# A nanobody against bacterial triosephosphate isomerase

A tyrosine near the end of the chain sits where a helix gives way to the tail of our target, a bacterial form of the glycolytic enzyme triosephosphate isomerase.

Here is the target: MRRPLLVANWKMHKDRGEARVYADALRDALTDPELGAGEIVIAPPFTALETLAAALVGSPIALGAQDVSPEAEGAHTGEVSAPMLADLGCKYCIVGHSERRGQHGETSAQVSAKAGALLKAGLRPILCVGETQAQRAAGKTAEIVAEQLQVSLPRIDPPAAGNLVVAYEPIWAIGTGVTATPEQAQEVHALLRKHLRTVFGAEAEKVRLQYGGSVGPGNIQALMSQPDIDGALIGNASLTPETFGQIIANSYLENTSP

And here is the starting nanobody: QVQLQESGGGLVQAGGSLRLSCAASGRTSRSRIMGWFRQAPGKEREFVTAIAMAFDSSNYADSVKGRFTISRDNAKNTAYLQMNSLKPEDTAVYYCAGKSLLGRRFRSGYRYWGQGTQVTVSS

In silico complex, binder last:
């Protein structure tokens, strides 16, 4: 079945020293690499990627990036390519984050090109979709997220569908302490799964769907108990190793079977 | 690998308290979640509580919330279960169990088990 995926999106936080201290603390708490069930990712700013790559050697914690160029190389001053991220040891990369769509005018077509570049380089895109408060209040959520997903999807042969991750970001719930109920989140995650089935058939069941609204230690269990919530893309609550560690622990404490 | 040893069981009157201990030895890094299960005669083993040893996080069965408290002492690799306001329904063999933090959320999870300690609550 789907492997849980918890991603710490640091956004524009932490210099190299702060990143190293964080990584050491979290790695020490997760020193048993036994396996294989869930994935933990830290996505720092570009400036901290190499520092984290070194600090996380031998740990179960994977490295991710927060953005990428759709181009493999060339005259793109200021951009970072997917081959460059692969060289640093990144396994994941966020594309189409609401802050980039909203503040930088990033379009779903650009997101598709970025996701395609990541897949060509052997990385896994975390493709973000989500509606604004106005769109939700107008009853447009289903229409908006389906269109965003449809246009943002790169070409993927169905057997490779599991290399795609999709994050649902209800923009009204990002970083505010206000968040969707588990049922509200699941309703949208189920819609996204249905759309993925029209594209990938049975392979859509391999695509991990993350909740990217406000997530903390108190709500992660209820969110991940839903059938189509496979993890979280976590902002503010990921900025300390203690709070992120509590989110990790709480996601696994829910399993009460002997 | 990991060996778990419970202690602190016994006979107590309803309304009373007991404190159970679970000491882990061996490769204790592999038991990052430690928990308690109980089994009454003729019933299936049921979850009571668990704690993540590296983080300040715990989970409780509804039947024990507000009455039981789990805690840890990492220097001693020991989890403790403080049981207050005990009821005859709490009578059971209590088992300490352990698992890795990063185990699959939907698989039967606890891999290491103690021998159990009897708790009997008389009315």
């Amino acid at each position: 079945m789907r492997r849980p995926l918890l991603v710490a999106n640091w956004k524009m936080h932490k210099d190299r020293g702060e990143a190293r201290v964080y990584a050491d603390a979290l790695r020490d708490a997760l020193t048993d690499p036994e396996l294989g069930a869930g994935e933990i990712v830290i996505a720092p700013p570009f400036t901290a990627l190499e520092t984290l790559a070194a600090a996380l050697v031998g740990s179960p914690i994977a490295l991710g990036a927060q953005d990428v160029s759709p181009e493999a190389e060339g005259a793109h001053t200021g951009e970072v390519s997917a081959p460059m991220l692969a060289d640093l040891g990144c396994k994941y990369c966020i594309v189409g984050h609401s802050e980039r769509r909203g503040q930088h005018g990033e379009t779903s077509a650009q997101v598709s090109a970025k996701a395609g570049a990541l897949l060509k380089a052997g990385l896994r895109p975390i493709l973000c979709v989500g509606e604004t408060q106005a769109q939700r209040a107008a009853g447009k959520t289903a229409e908006i997220v389906a269109e965003q997903l449809q246009v943002s999807l790169p070409r993927i042969d169905p057997p490779a569908a599991g290399n795609l991750v999709v994050a649902y970001e209800p923009i009204w719930a990002i970083g505010t302490g206000v968040t969707a109920t588990p049922e509200q989140a699941q309703e949208v995650h189920a819609l996204l799964r249905k759309h993925l089935r029209t594209v990938f058939g049975a392979e859509a069941e391999k695509v991990r769907l993350q909740y990217g609204g406000s997530v903390g230690p108190g709500n992660i269990q209820a969110l991940m108990s839903q059938p189509d919530i496979d993890g979280a893309l976590i902002g503010n609550a990921s900025l300390t190793p203690e709070t992120f560690g509590q989110i990790i622990a709480n996601s696994y404490l829910e399993n009460t079977s002997p | 690998q990991v060996q778990l040893q419970e202690s602190g069981g016994g006979l107590v009157q309803a309304g009373g308290s007991l404190r159970l201990s679970c000491a882990a030895s061996g490769r204790t890094s592999r038991s990052r979640i430690m928990g308690w299960f109980r089994q009454a005669p003729g019933k299936e083993r049921e979850f009571v509580t668990a704690i993540a040893m590296a983080f300040d996080s715990s989970n409780y069965a509804d039947s024990v919330k507000g009455r039981f408290t789990i805690s840890r002492d990492n220097a001693k690799n020991t989890a403790y279960l403080q049981m207050n306001s005990l009821k005859p329904e709490d009578t059971a063999v209590y088992y300490c169990a352990g698992k890795s933090l990063l185990g699959r959320r939907f698989r039967s999870g606890y891999r290491y088990w103690g021998q159990g300690t009897q708790v009997t609550v008389s009315s």

Numbering runs sequentially along each chain, with no antibody scheme. Every structure and outcome we discuss is a computer prediction, untested at the bench. Each variant mutates the incumbent, our best design so far, and is compared with it.

## The tail and Tyr252

We begin in CDR3 with Tyr110Trp, which is predicted to impair binding. The tyrosine rests on the target's Pro258. With tryptophan, the model cannot place the nanobody reliably, so we can only suspect that the larger ring fits poorly.

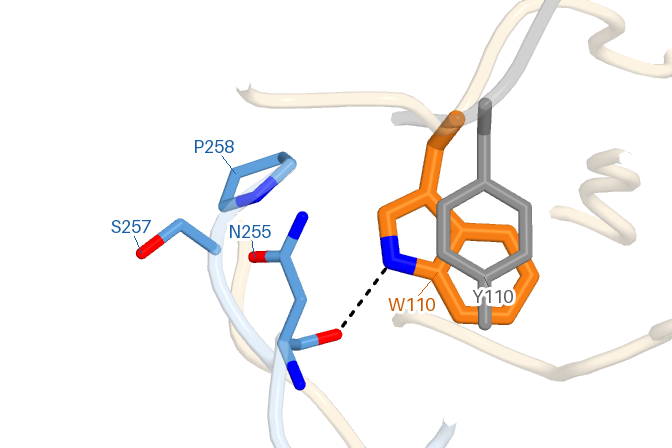
Tyr110Trp beside target Asn255, Ser257 and Pro258, with the old side chain gray, the new one orange and the target's residues blue. Only one of the repeated predictions is pictured each time, with dashes for its possible hydrogen bonds; the text goes by what most predictions agree on, which may be fewer bonds.

Ile33Arg, in CDR1, leaves predicted binding about the same. Isoleucine packs against target Tyr252 and Leu253. Arginine keeps the Leu253 contact and trades the other for a hydrogen bond to the target's Ala249 backbone, apparently an even exchange. The incumbent stays.

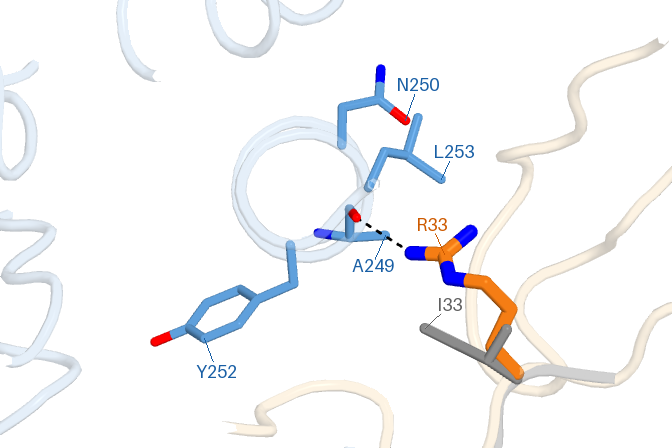
Ile33Arg with target Ala249, Asn250, Tyr252 and Leu253.

## Along the C-terminal helix

Pair Leu101Asn with Gly109Asp in CDR3, and the nanobody is far less likely to bind, by the model. Leu101 lies against target Ala249, while Gly109 only grazes the tail. No dependable pose remains. Putting a polar amide on a nonpolar patch could be costly, but so could the new charge.

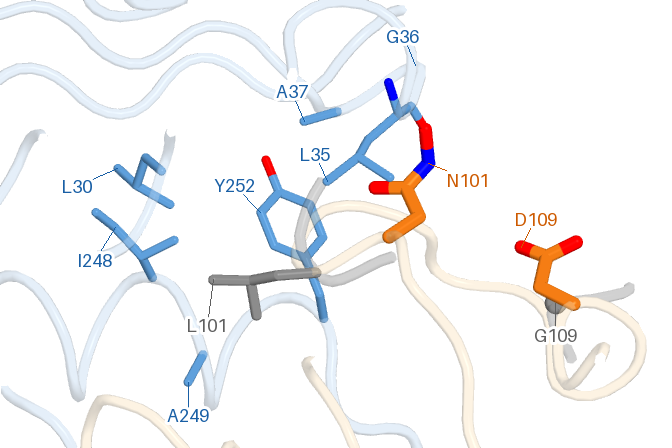
Leu101Asn and Gly109Asp, in a view including target Leu35, Ile248, Ala249 and Tyr252.

In CDR2, Ala50Ile with Phe55Thr is predicted to impair binding severely. Ala50 hardly reaches target Leu253, whereas the Phe55 ring covers target Leu26, Ala29, Gly245, Gln246 and Ala249. The variant's pose is uncertain. Threonine seems too small to span that surface, though this pair cannot assign blame.

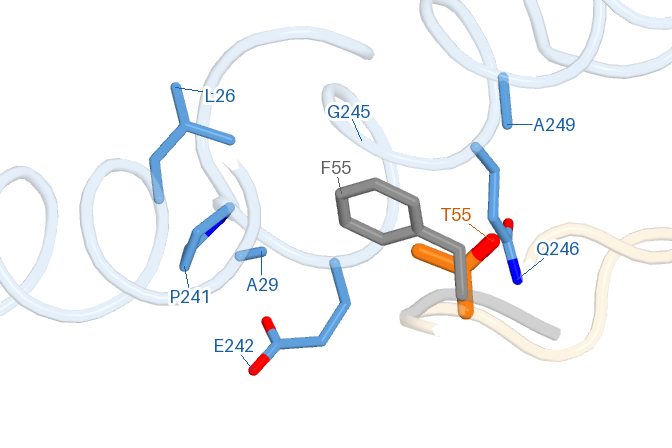
Phe55Thr laid onto the earlier design's pose, with target Leu26, Ala29, Gly245 and Ala249.

Ile33Val with Leu102His also makes binding much less likely, by the model. Both original side chains touch target Tyr252, and Leu102 reaches target Ile40 too. We get no trustworthy pose; shortening one side chain and making the other polar may weaken this hydrophobic cluster.

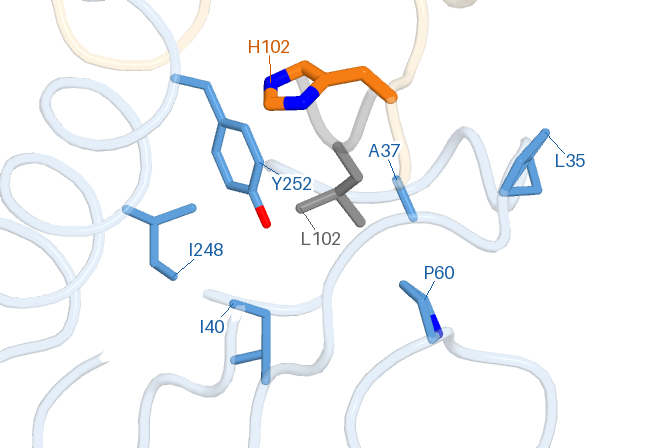
Leu102His laid onto the earlier design's pose, with target Leu35, Ile40, Ile248 and Tyr252.

The model rates Ser57Arg less likely to bind. The CDR2 serine hydrogen-bonds to target Asn250, and the arginine variant has no reliable placement. Perhaps a long, charged side chain is hard to accommodate so close to the helix.

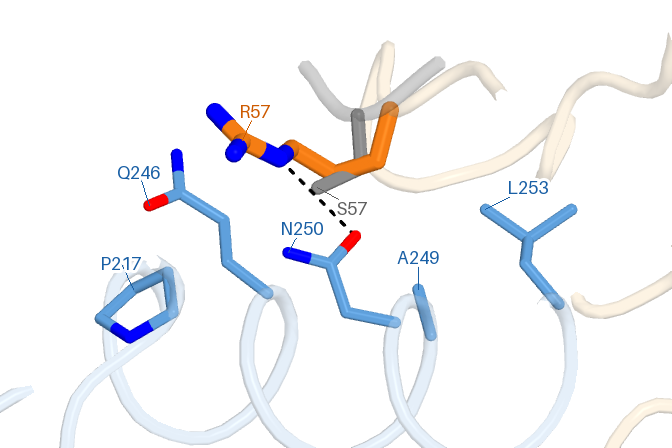
Ser57Arg near target Gln246, Ala249, Asn250 and Leu253.

Phe55Ser, on its own, is predicted to impair binding sharply. Serine cannot cover the surface from target Leu26 to Ala249 as the ring does, and the pose becomes uncertain. Together with the threonine variant, this suggests a need for a large nonpolar side chain.

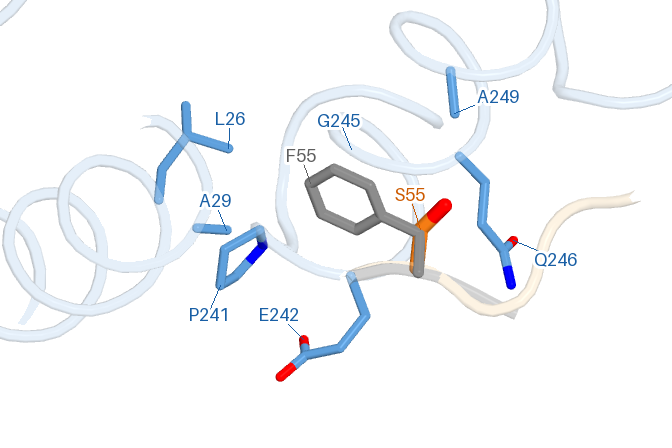
Phe55Ser laid onto the earlier design's pose, with target Leu26, Ala29, Gly245 and Ala249.

## The loops beside the helix

Gly103Ser, in CDR3, is predicted to improve binding. Glycine brushes target Ala37 and Tyr252; serine just as lightly brushes Glu34 and Tyr252. The gains lie nearby: the nanobody's Lys99 now hydrogen-bonds to the Tyr252 backbone, and its Leu102 pairs backbone to backbone with target Gly38. Serine, being less flexible, may steady the loop. This becomes the incumbent.

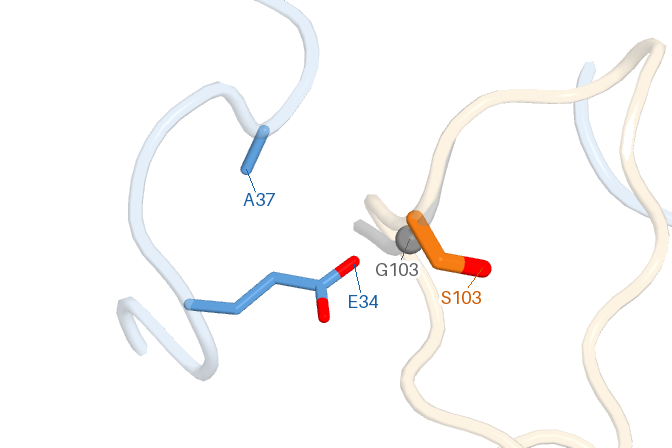
Gly103Ser beside target Glu34 and Ala37.

With Ser31Arg and Tyr110Phe, the nanobody is much less likely to bind, by the model. In CDR1, arginine preserves serine's hydrogen bond to the target's Thr31 backbone but packs on Thr31 instead of Leu30. Position 110, by now only skimming the tail, changes little. Elsewhere, the nanobody's Leu102 loses target Gly38 and Ile40, hinting that CDR3 is displaced, though either mutation could be responsible.

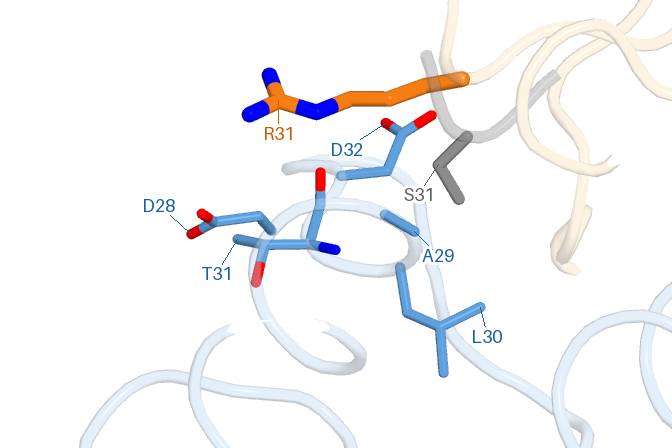
Ser31Arg with target Ala29, Leu30, Thr31 and Asp32.

## CDR3 and the two ends of the target

Arg105Lys with Phe106Gly is predicted to improve binding greatly. Arginine packs on target Pro4, Met224 and Tyr252 and bonds to the Met224 and Ser251 backbones. Lysine instead lies along Tyr252 and Leu253 and hydrogen-bonds to Asn255.

Position 106 gives up packing on target Met1 for a backbone hydrogen bond to target Glu254, which the nanobody's Tyr110 now engages too. Glycine's flexibility may let the loop turn toward the tail, but the credit belongs to the pair. We carry both forward.

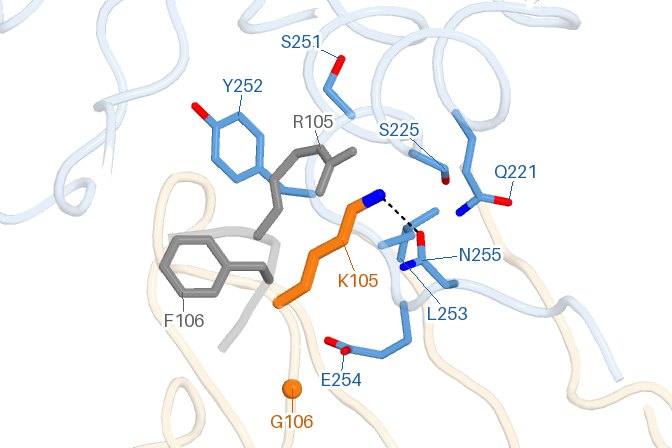
Arg105Lys and Phe106Gly with target Tyr252, Leu253, Glu254 and Asn255.

## The rim of the helix

Ser57Ala with Gly109Asn makes binding more likely, by the model. In the incumbent, Ser57 only grazes the helix around target Asn250, as does alanine, and neither residue at 109 holds a lasting contact. Elsewhere, the nanobody's Asp56 backbone gains a hydrogen bond to target Gln246, and its framework Asp62 bonds to target Thr256 and Ser257. The effect looks indirect, and the mutated residues' contacts don't explain it. Both join the incumbent.

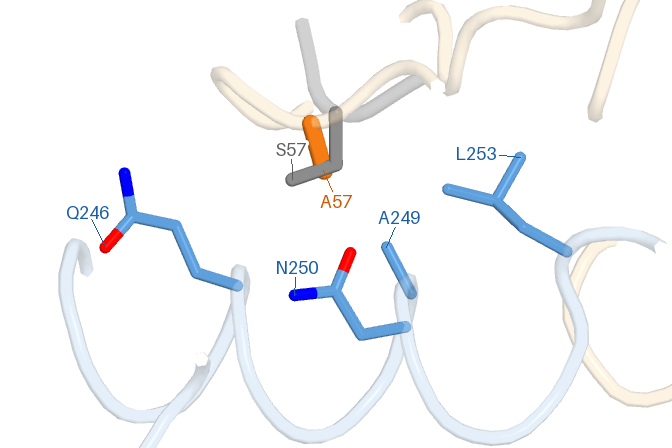
Ser57Ala beside target Gln246, Ala249, Asn250 and Leu253.

Predicted binding is badly impaired by Ile33His with Asp56Asn. Histidine retains isoleucine's packing on target Tyr252 and Leu253 and adds a bond to the Ala249 backbone. But position 56 lets go of target Gln246, and the nanobody's Lys99 loses its salt bridge to target Glu254. Since arginine was tolerated at 33 earlier, polarity there is unlikely to be the whole explanation.

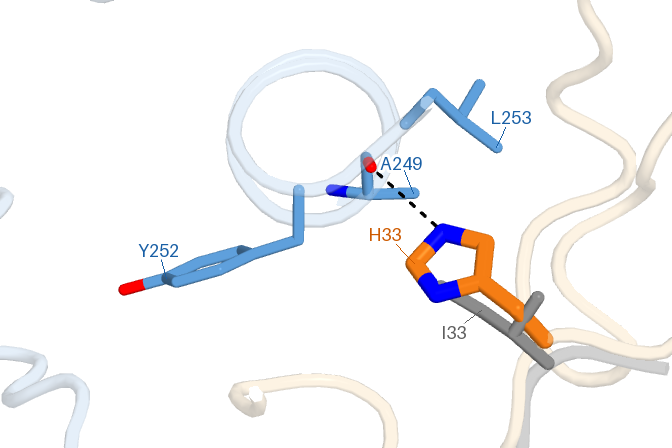
Ile33His with target Ala249, Tyr252 and Leu253.

## The N terminus and the Asp32 loop

Arg104Phe with Lys105Met leaves the nanobody far less likely to bind, by the model. Arg104 packs on target Met1 and hydrogen-bonds to the Arg2 backbone; phenylalanine merely rests on Pro4. Methionine keeps none of lysine's contacts from target Tyr252 to Asn255. These positions appear to favor hydrogen-bond donors, though we cannot separate their effects.

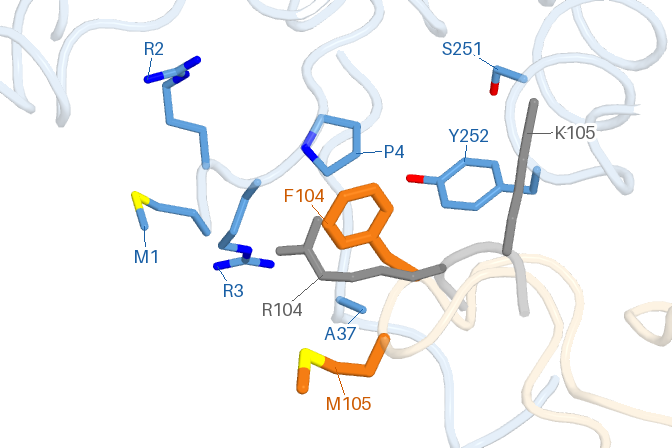
Arg104Phe and Lys105Met with target Met1, Arg2, Pro4 and Tyr252.

Ser31Asn is predicted to impair binding. In this incumbent, serine nestles against target Leu30 and Asp32, hydrogen-bonding to the backbone at Ala29, Thr31 and Asp32. Asparagine keeps only the packing on Asp32. The loop probably suits a small hydroxyl, which would fit the earlier arginine result too.

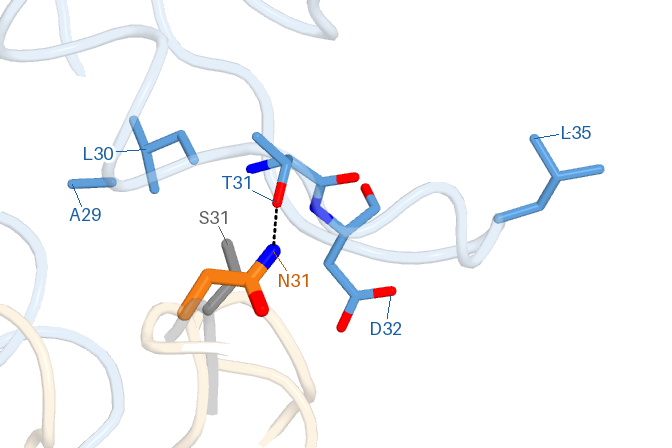
Ser31Asn with target Ala29, Leu30, Thr31 and Asp32.

## What this surface asks for

Our best design carries Ser57Ala, Gly103Ser, Arg105Lys, Phe106Gly and Gly109Asn. By the model, it is far more likely to bind than the start, and its interface is confidently predicted.

Its sequence is: QVQLQESGGGLVQAGGSLRLSCAASGRTSRSRIMGWFRQAPGKEREFVTAIAMAFDASNYADSVKGRFTISRDNAKNTAYLQMNSLKPEDTAVYYCAGKSLLSRKGRSNYRYWGQGTQVTVSS

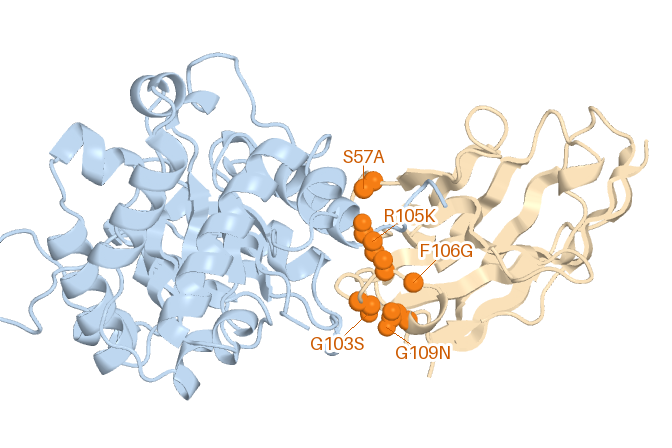
The whole final complex, with the target pale blue, the nanobody pale orange and side chains that differ from the start as orange spheres.

The predictions favor a hydrophobic center: the nanobody's Phe55 across target Leu26, Ala29 and Ala249, its Leu101 on Ile248 and Ala249, and its Leu102 and Ile33 against Tyr252. Phe55 has the most direct support, while position 33 also tolerates arginine.

Around that center, they favor polar partners: a small Ser31 for the target's Asp32 loop, Arg104 for its N terminus, and Lys99, Lys105, Gly106 and Tyr110 for the tail around Glu254. Serine beats glycine at nanobody position 103, and 57 seems best kept small.

They argue against small polar replacements at 55 and extra bulk at 31, 57 or 110. On the weaker evidence of paired mutations, avoid polar residues at 101 and 102, and nonpolar ones at 104 and 105.